# A nanobody against the helical face of a Nitrosomonas toxin

The site on this Nitrosomonas toxin poses a problem of mixed chemistry. Its helices present hydrophobic and aromatic side chains interspersed with acidic ones, so a binder must cover the greasy patches without burying a charge that has no partner.

Target sequence: MSSPNSYELIITNPARDDLEAIAVYSFIKWGEELTTKYTEELYETITNIANNPETGKSRYGVPRVIKGCKSGRHVVFYRIAGQTIFIIRVLHETMDHGRHF

Starting nanobody: EVQLVESGGGLVQAGESLRLSCAASGSISNFSVMGWYRQPPGKQREGVAAISNSGRIYYAESVKGRFAISKANAKNTVYLQMNSLRPEDTAVYYCKVQQWYEGYWGQGTQVTVSS

All structures and binding changes here come from a computational model, not from experiments. Numbering is sequential along each chain and follows no antibody scheme. Each candidate changes the template, the best design so far, which begins as the starting nanobody.

## F31W and A50I

Computed binding goes down sharply. In the template, binder F31 in CDR1 rests on target L19 and E20, and binder A50 in CDR2 on target V24, F27 and I28. Both replacements are bulkier and may crowd the interface, but the model finds no reliable pose to inspect.

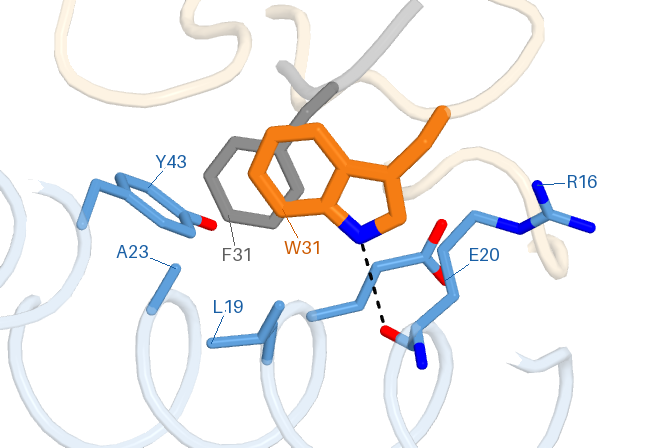
F31W beside target L19, E20 and A23, with the old side chain gray, the new one orange and target residues blue. These views use one predicted model apiece and draw its polar contacts as dashes; the discussion ignores those that don't recur across predictions.

## G35P and S52R

This candidate is expected to be a much weaker binder. Binder G35 in CDR1 originally grazes target F27, while S52 in CDR2 hydrogen-bonds to target E20. Proline could distort the backbone, and arginine may be too long despite its complementary charge. With no trustworthy pose, these remain guesses.

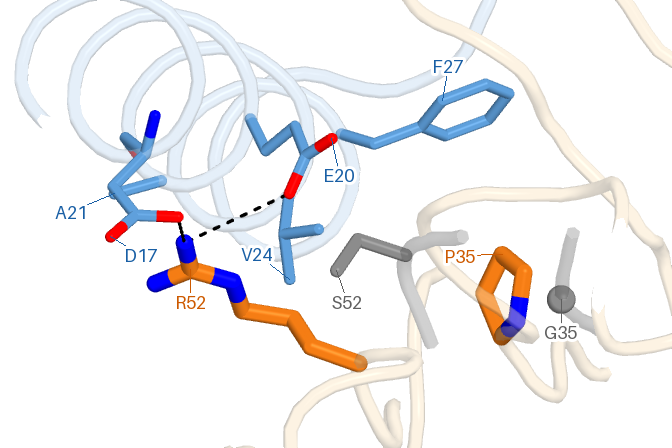
S52R and G35P near target E20, V24 and F27.

## S52Y and Y58F

Predicted affinity decreases steeply. Tyrosine at binder position 52 gives up the bond to target E20 and reaches the backbone of A21. In the same loop, Y58 spanned target V24, Y25, I28 and K29, whereas phenylalanine keeps only Y25. The nanobody shifts and its F31 loses hold, perhaps displaced by the ring at 52.

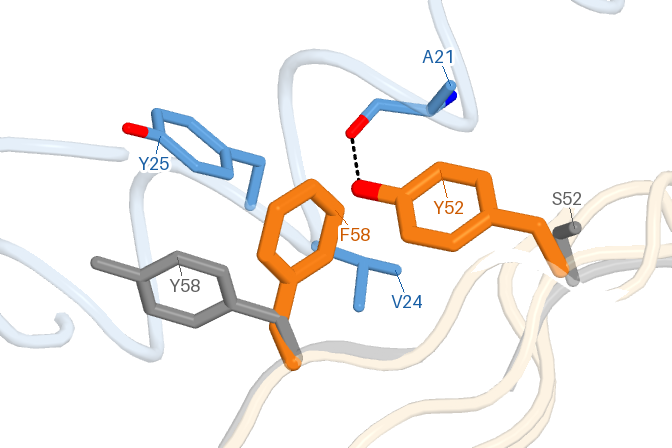
Y58F and S52Y near target A21, V24 and Y25, with the old binder laid onto the new pose.

## F31L and Y58V

Computed binding holds about level, and the template stays. Binder L31 trades target L19 and E20 for R16, V58 retains target V24 and I28, and binder Q98 loses its bond to target T36. Neither aromatic ring appears indispensable.

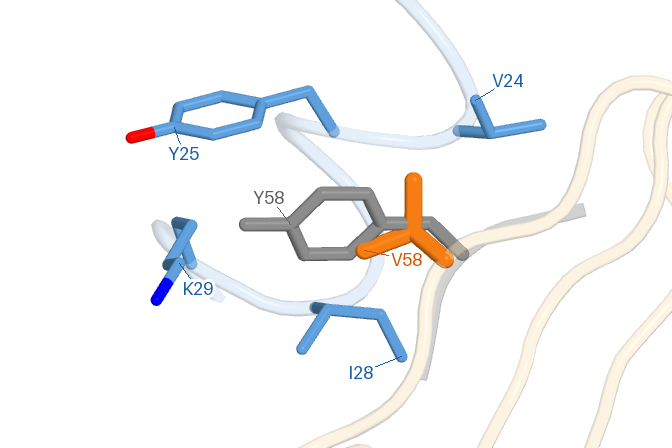
Y58V beside target V24, Y25, I28 and K29.

## S54G and Y58E

The pair is expected to help, and becomes the template. Glycine at CDR2 position 54 drops serine's side-chain bond to target E20 but keeps the backbone one. Binder E58, like valine, touches only target V24 and I28. Fewer contacts do not explain the gain, though glycine may ease the loop's turn.

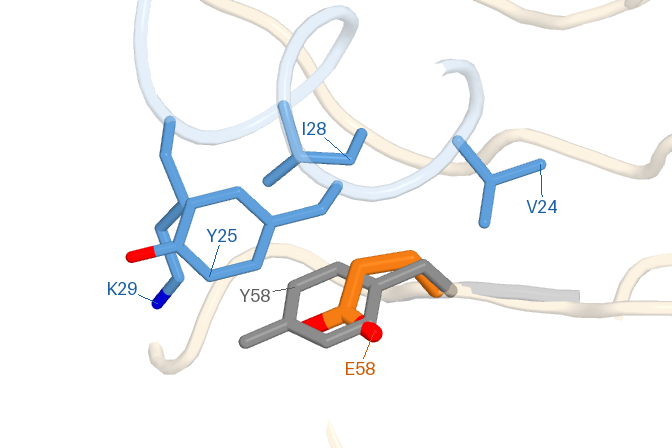
Y58E beside target V24, Y25, I28 and K29.

## S52E and Y101A

By the model, this candidate is far less likely to bind. Binder E52 puts a negative charge beside target E20, where serine offered a hydrogen bond, and binder G54 loses its bond there too. In CDR3, alanine at 101 keeps target E40 but lets go of Y43. Repulsion is a plausible cause, although the lost packing may contribute.

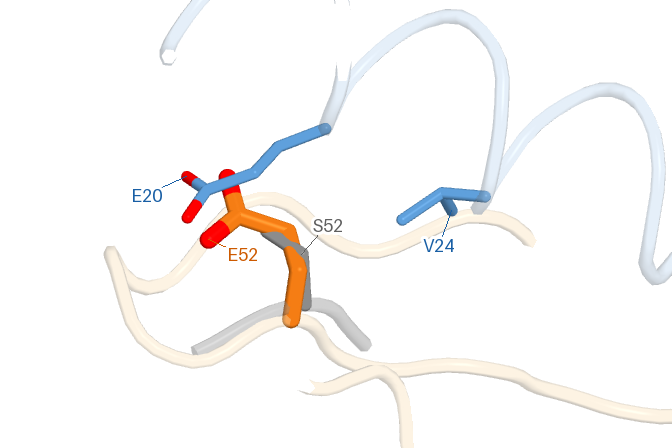
S52E beside target E20 and V24.

## Y101V and E102G

Predicted affinity increases, and both changes carry forward. Binder V101 keeps tyrosine's contact with target Y43 but not E40. Binder E102 had no steady partner, whereas G102 bonds to target E40 through its backbone. Binder W100 also gains target L42. Removing an acid near an acidic surface may let CDR3 settle closer.

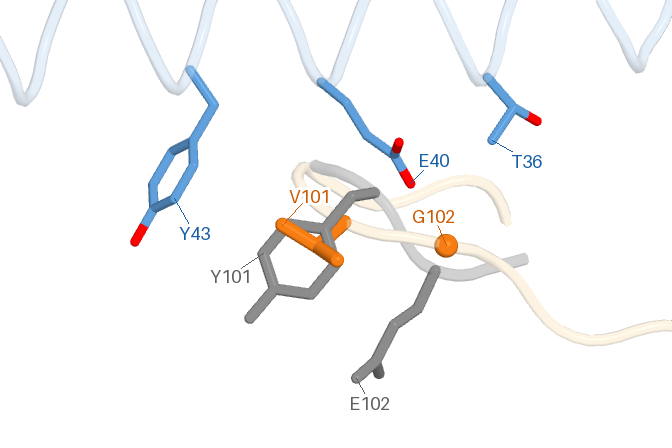
Y101V and E102G near target T36, E40 and Y43.

## G35K and I51T

These changes are expected to hurt badly. Binder K35 presses on target F27 and forms a salt bridge with E32, while T51 in CDR2 loses isoleucine's faint touch on target V24. Meanwhile binder V33 comes away from target A23 and F27. An attractive charge pair apparently cannot make up for disturbed packing.

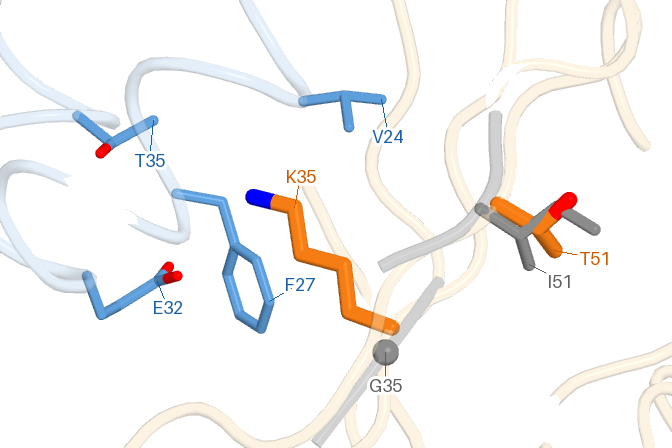
G35K and I51T near target V24, F27 and E32.

## R56I and K96R

Computed binding goes up, making this the new template. In CDR2, I56 gives up arginine's salt bridge to target D17 and its contact with V24, but lies against D17, E20 and A21. In CDR3, R96 preserves lysine's contacts with target F27 and T36 and adds packing on E32. Arginine's broad, positive tip may suit that aromatic and acidic spot, but either change could supply the gain.

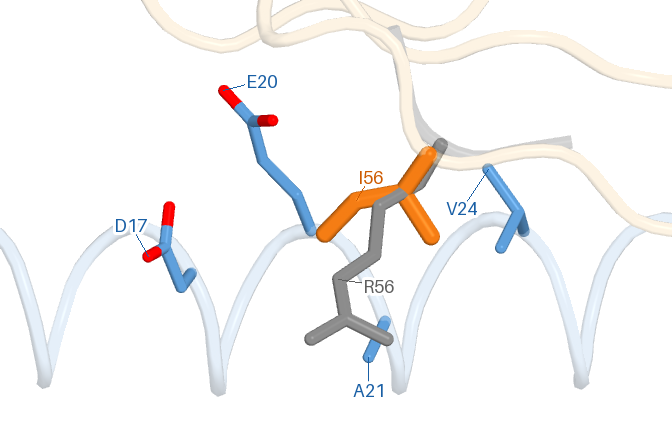
R56I beside target D17, E20, A21 and V24.

## N53R and I57T

Predicted affinity barely moves, so the template stands. Binder R53 only brushes target E20, as asparagine did, and the previously unengaged position 57 now skims target V24. Both CDR2 positions seem peripheral.

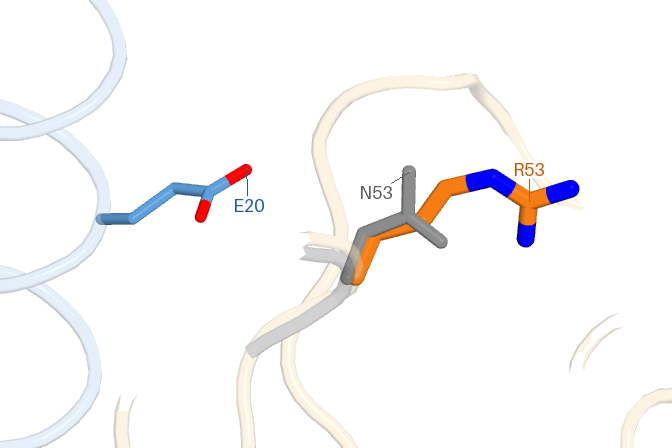
N53R near target E20.

## G35D and A50S

The model expects a far weaker binder. Binder D35 now pushes against target F27, and S50 keeps target V24 and F27 but loses I28. Binder V33 loses its packing on target F27, and framework Y37 its bond to that residue's backbone. Polar groups probably suit this hydrophobic patch poorly.

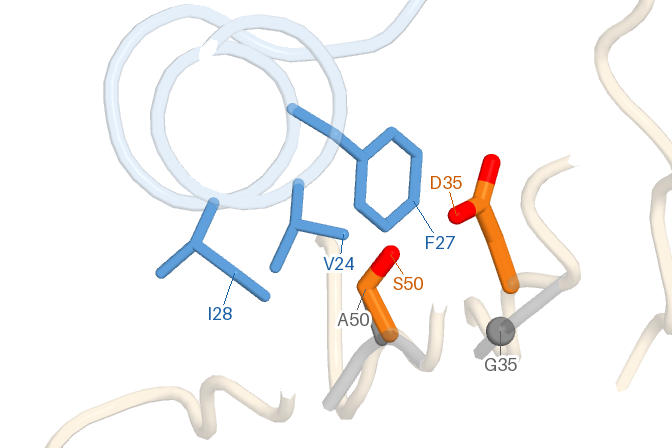
A50S and G35D beside target V24, F27 and I28.

## N53P and G55L

Computed binding is essentially unchanged, and neither change is kept. Binder P53 packs on target E20 more than asparagine did, while L55 loses glycine's slight contact with it. The tip of CDR2 seems to accept quite different shapes.

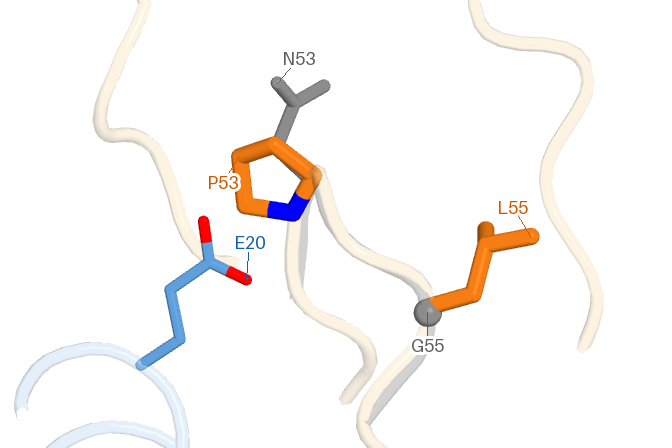
N53P and G55L near target E20.

## G35M and G102R

Predicted affinity decreases greatly. Binder M35 leans on target F27, and again binder V33 loses target A23 and F27. Binder R102 lacks glycine's bond to target E40 and finds no steady partner. Since methionine is uncharged, the recurring trouble at 35 may be size itself.

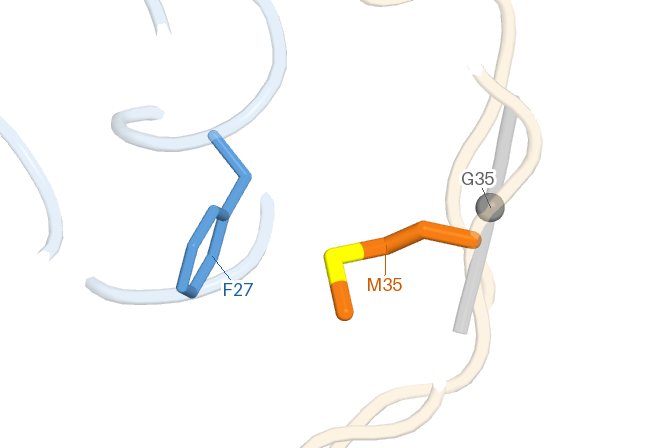
G35M beside target F27.

## N30G and A50V

The pair is expected to make little difference, and the template remains. In CDR1, G30 drops asparagine's marginal contacts with target R16 and E20. Binder V50 covers target V24, F27 and I28 just as alanine did, though binder V33 loses F27. There seems to be room for a slightly larger hydrophobic group.

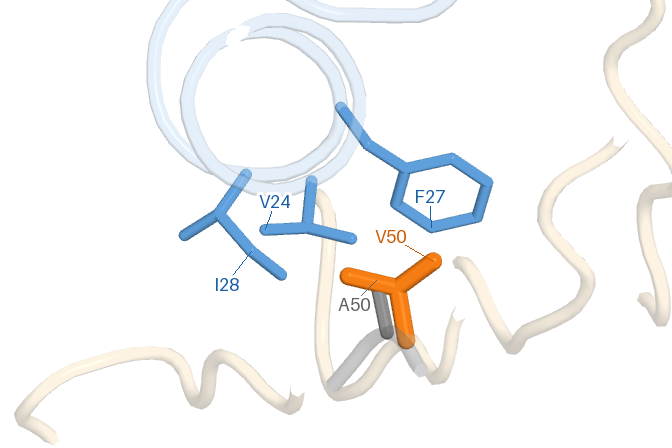
A50V beside target V24, F27 and I28.

## N53L and G102A

By the model, binding is about as likely as before, and the template stays. Binder L53, like asparagine, scarcely meets target E20. Binder A102 loses the bond to target E40 and just reaches T36, while binder Q99 gains a backbone bond to target T39. The E40 bond therefore looks replaceable.

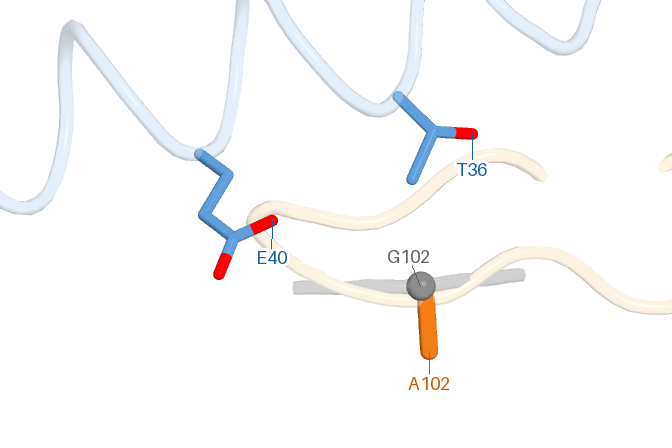
G102A near target T36 and E40.

## G35D and A50I

Computed binding goes down by a wide margin, with no dependable pose. Both binder positions previously faced target F27 with minimal side chains. Adding charge and bulk together probably overfills that space.

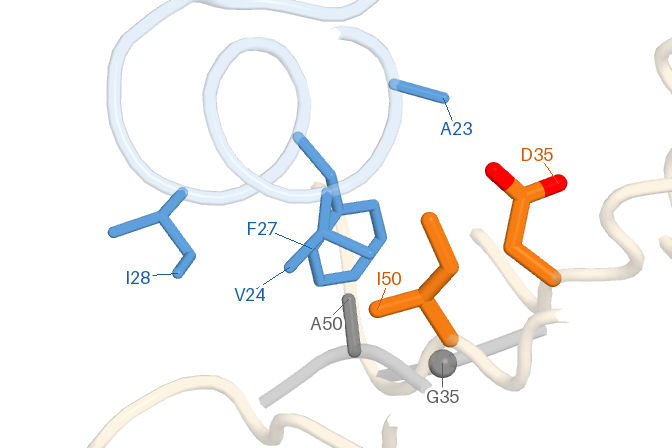
A50I and G35D near target V24, F27 and I28.

## The resulting design

The best design combines S54G, R56I, Y58E, K96R, Y101V and E102G. Its modelled interface is confident, and its predicted affinity is far above that of the starting nanobody.

Final sequence: EVQLVESGGGLVQAGESLRLSCAASGSISNFSVMGWYRQPPGKQREGVAAISNGGIIEYAESVKGRFAISKANAKNTVYLQMNSLRPEDTAVYYCRVQQWVGGYWGQGTQVTVSS

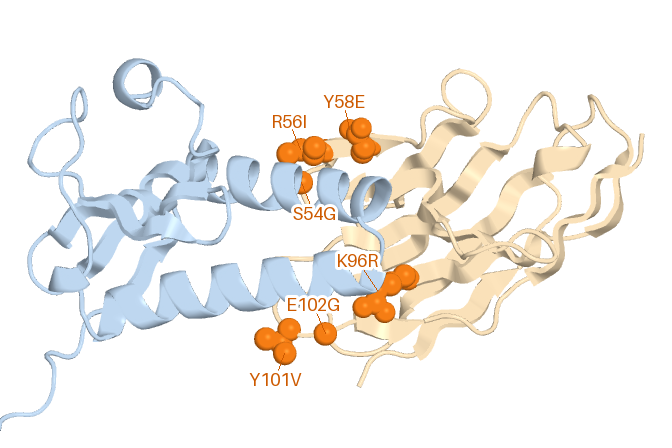
The whole final complex, with the target pale blue, the binder pale orange and changed side chains as orange spheres.

## What this target wants

The predictions favor a close fit over the target's A23, V24, F27 and I28, with valine at binder position 33, glycine at 35, and alanine or valine at 50. They also favor a small hydrogen-bond donor, serine, at binder 52 facing target E20. Every candidate altering 35 or 52 loses much computed binding, although each carries a second change.

In the modelled complex, binder Y37, R45, R96 and W105 supply aromatic and positive groups around target E32, Q98 bonds to target T36, and W100 covers target L19, L42, Y43 and I46. Of these binder residues, only position 96 is ever varied.

Toward the edges, the predictions favor designs with glycine at binder 54, isoleucine at 56, glutamate at 58, valine at 101 and a small neutral residue at 102, while 53, 55 and 57 appear permissive. They argue against bulk or acid at 52, any larger residue at 35, and added salt bridges that cost the packing around target F27.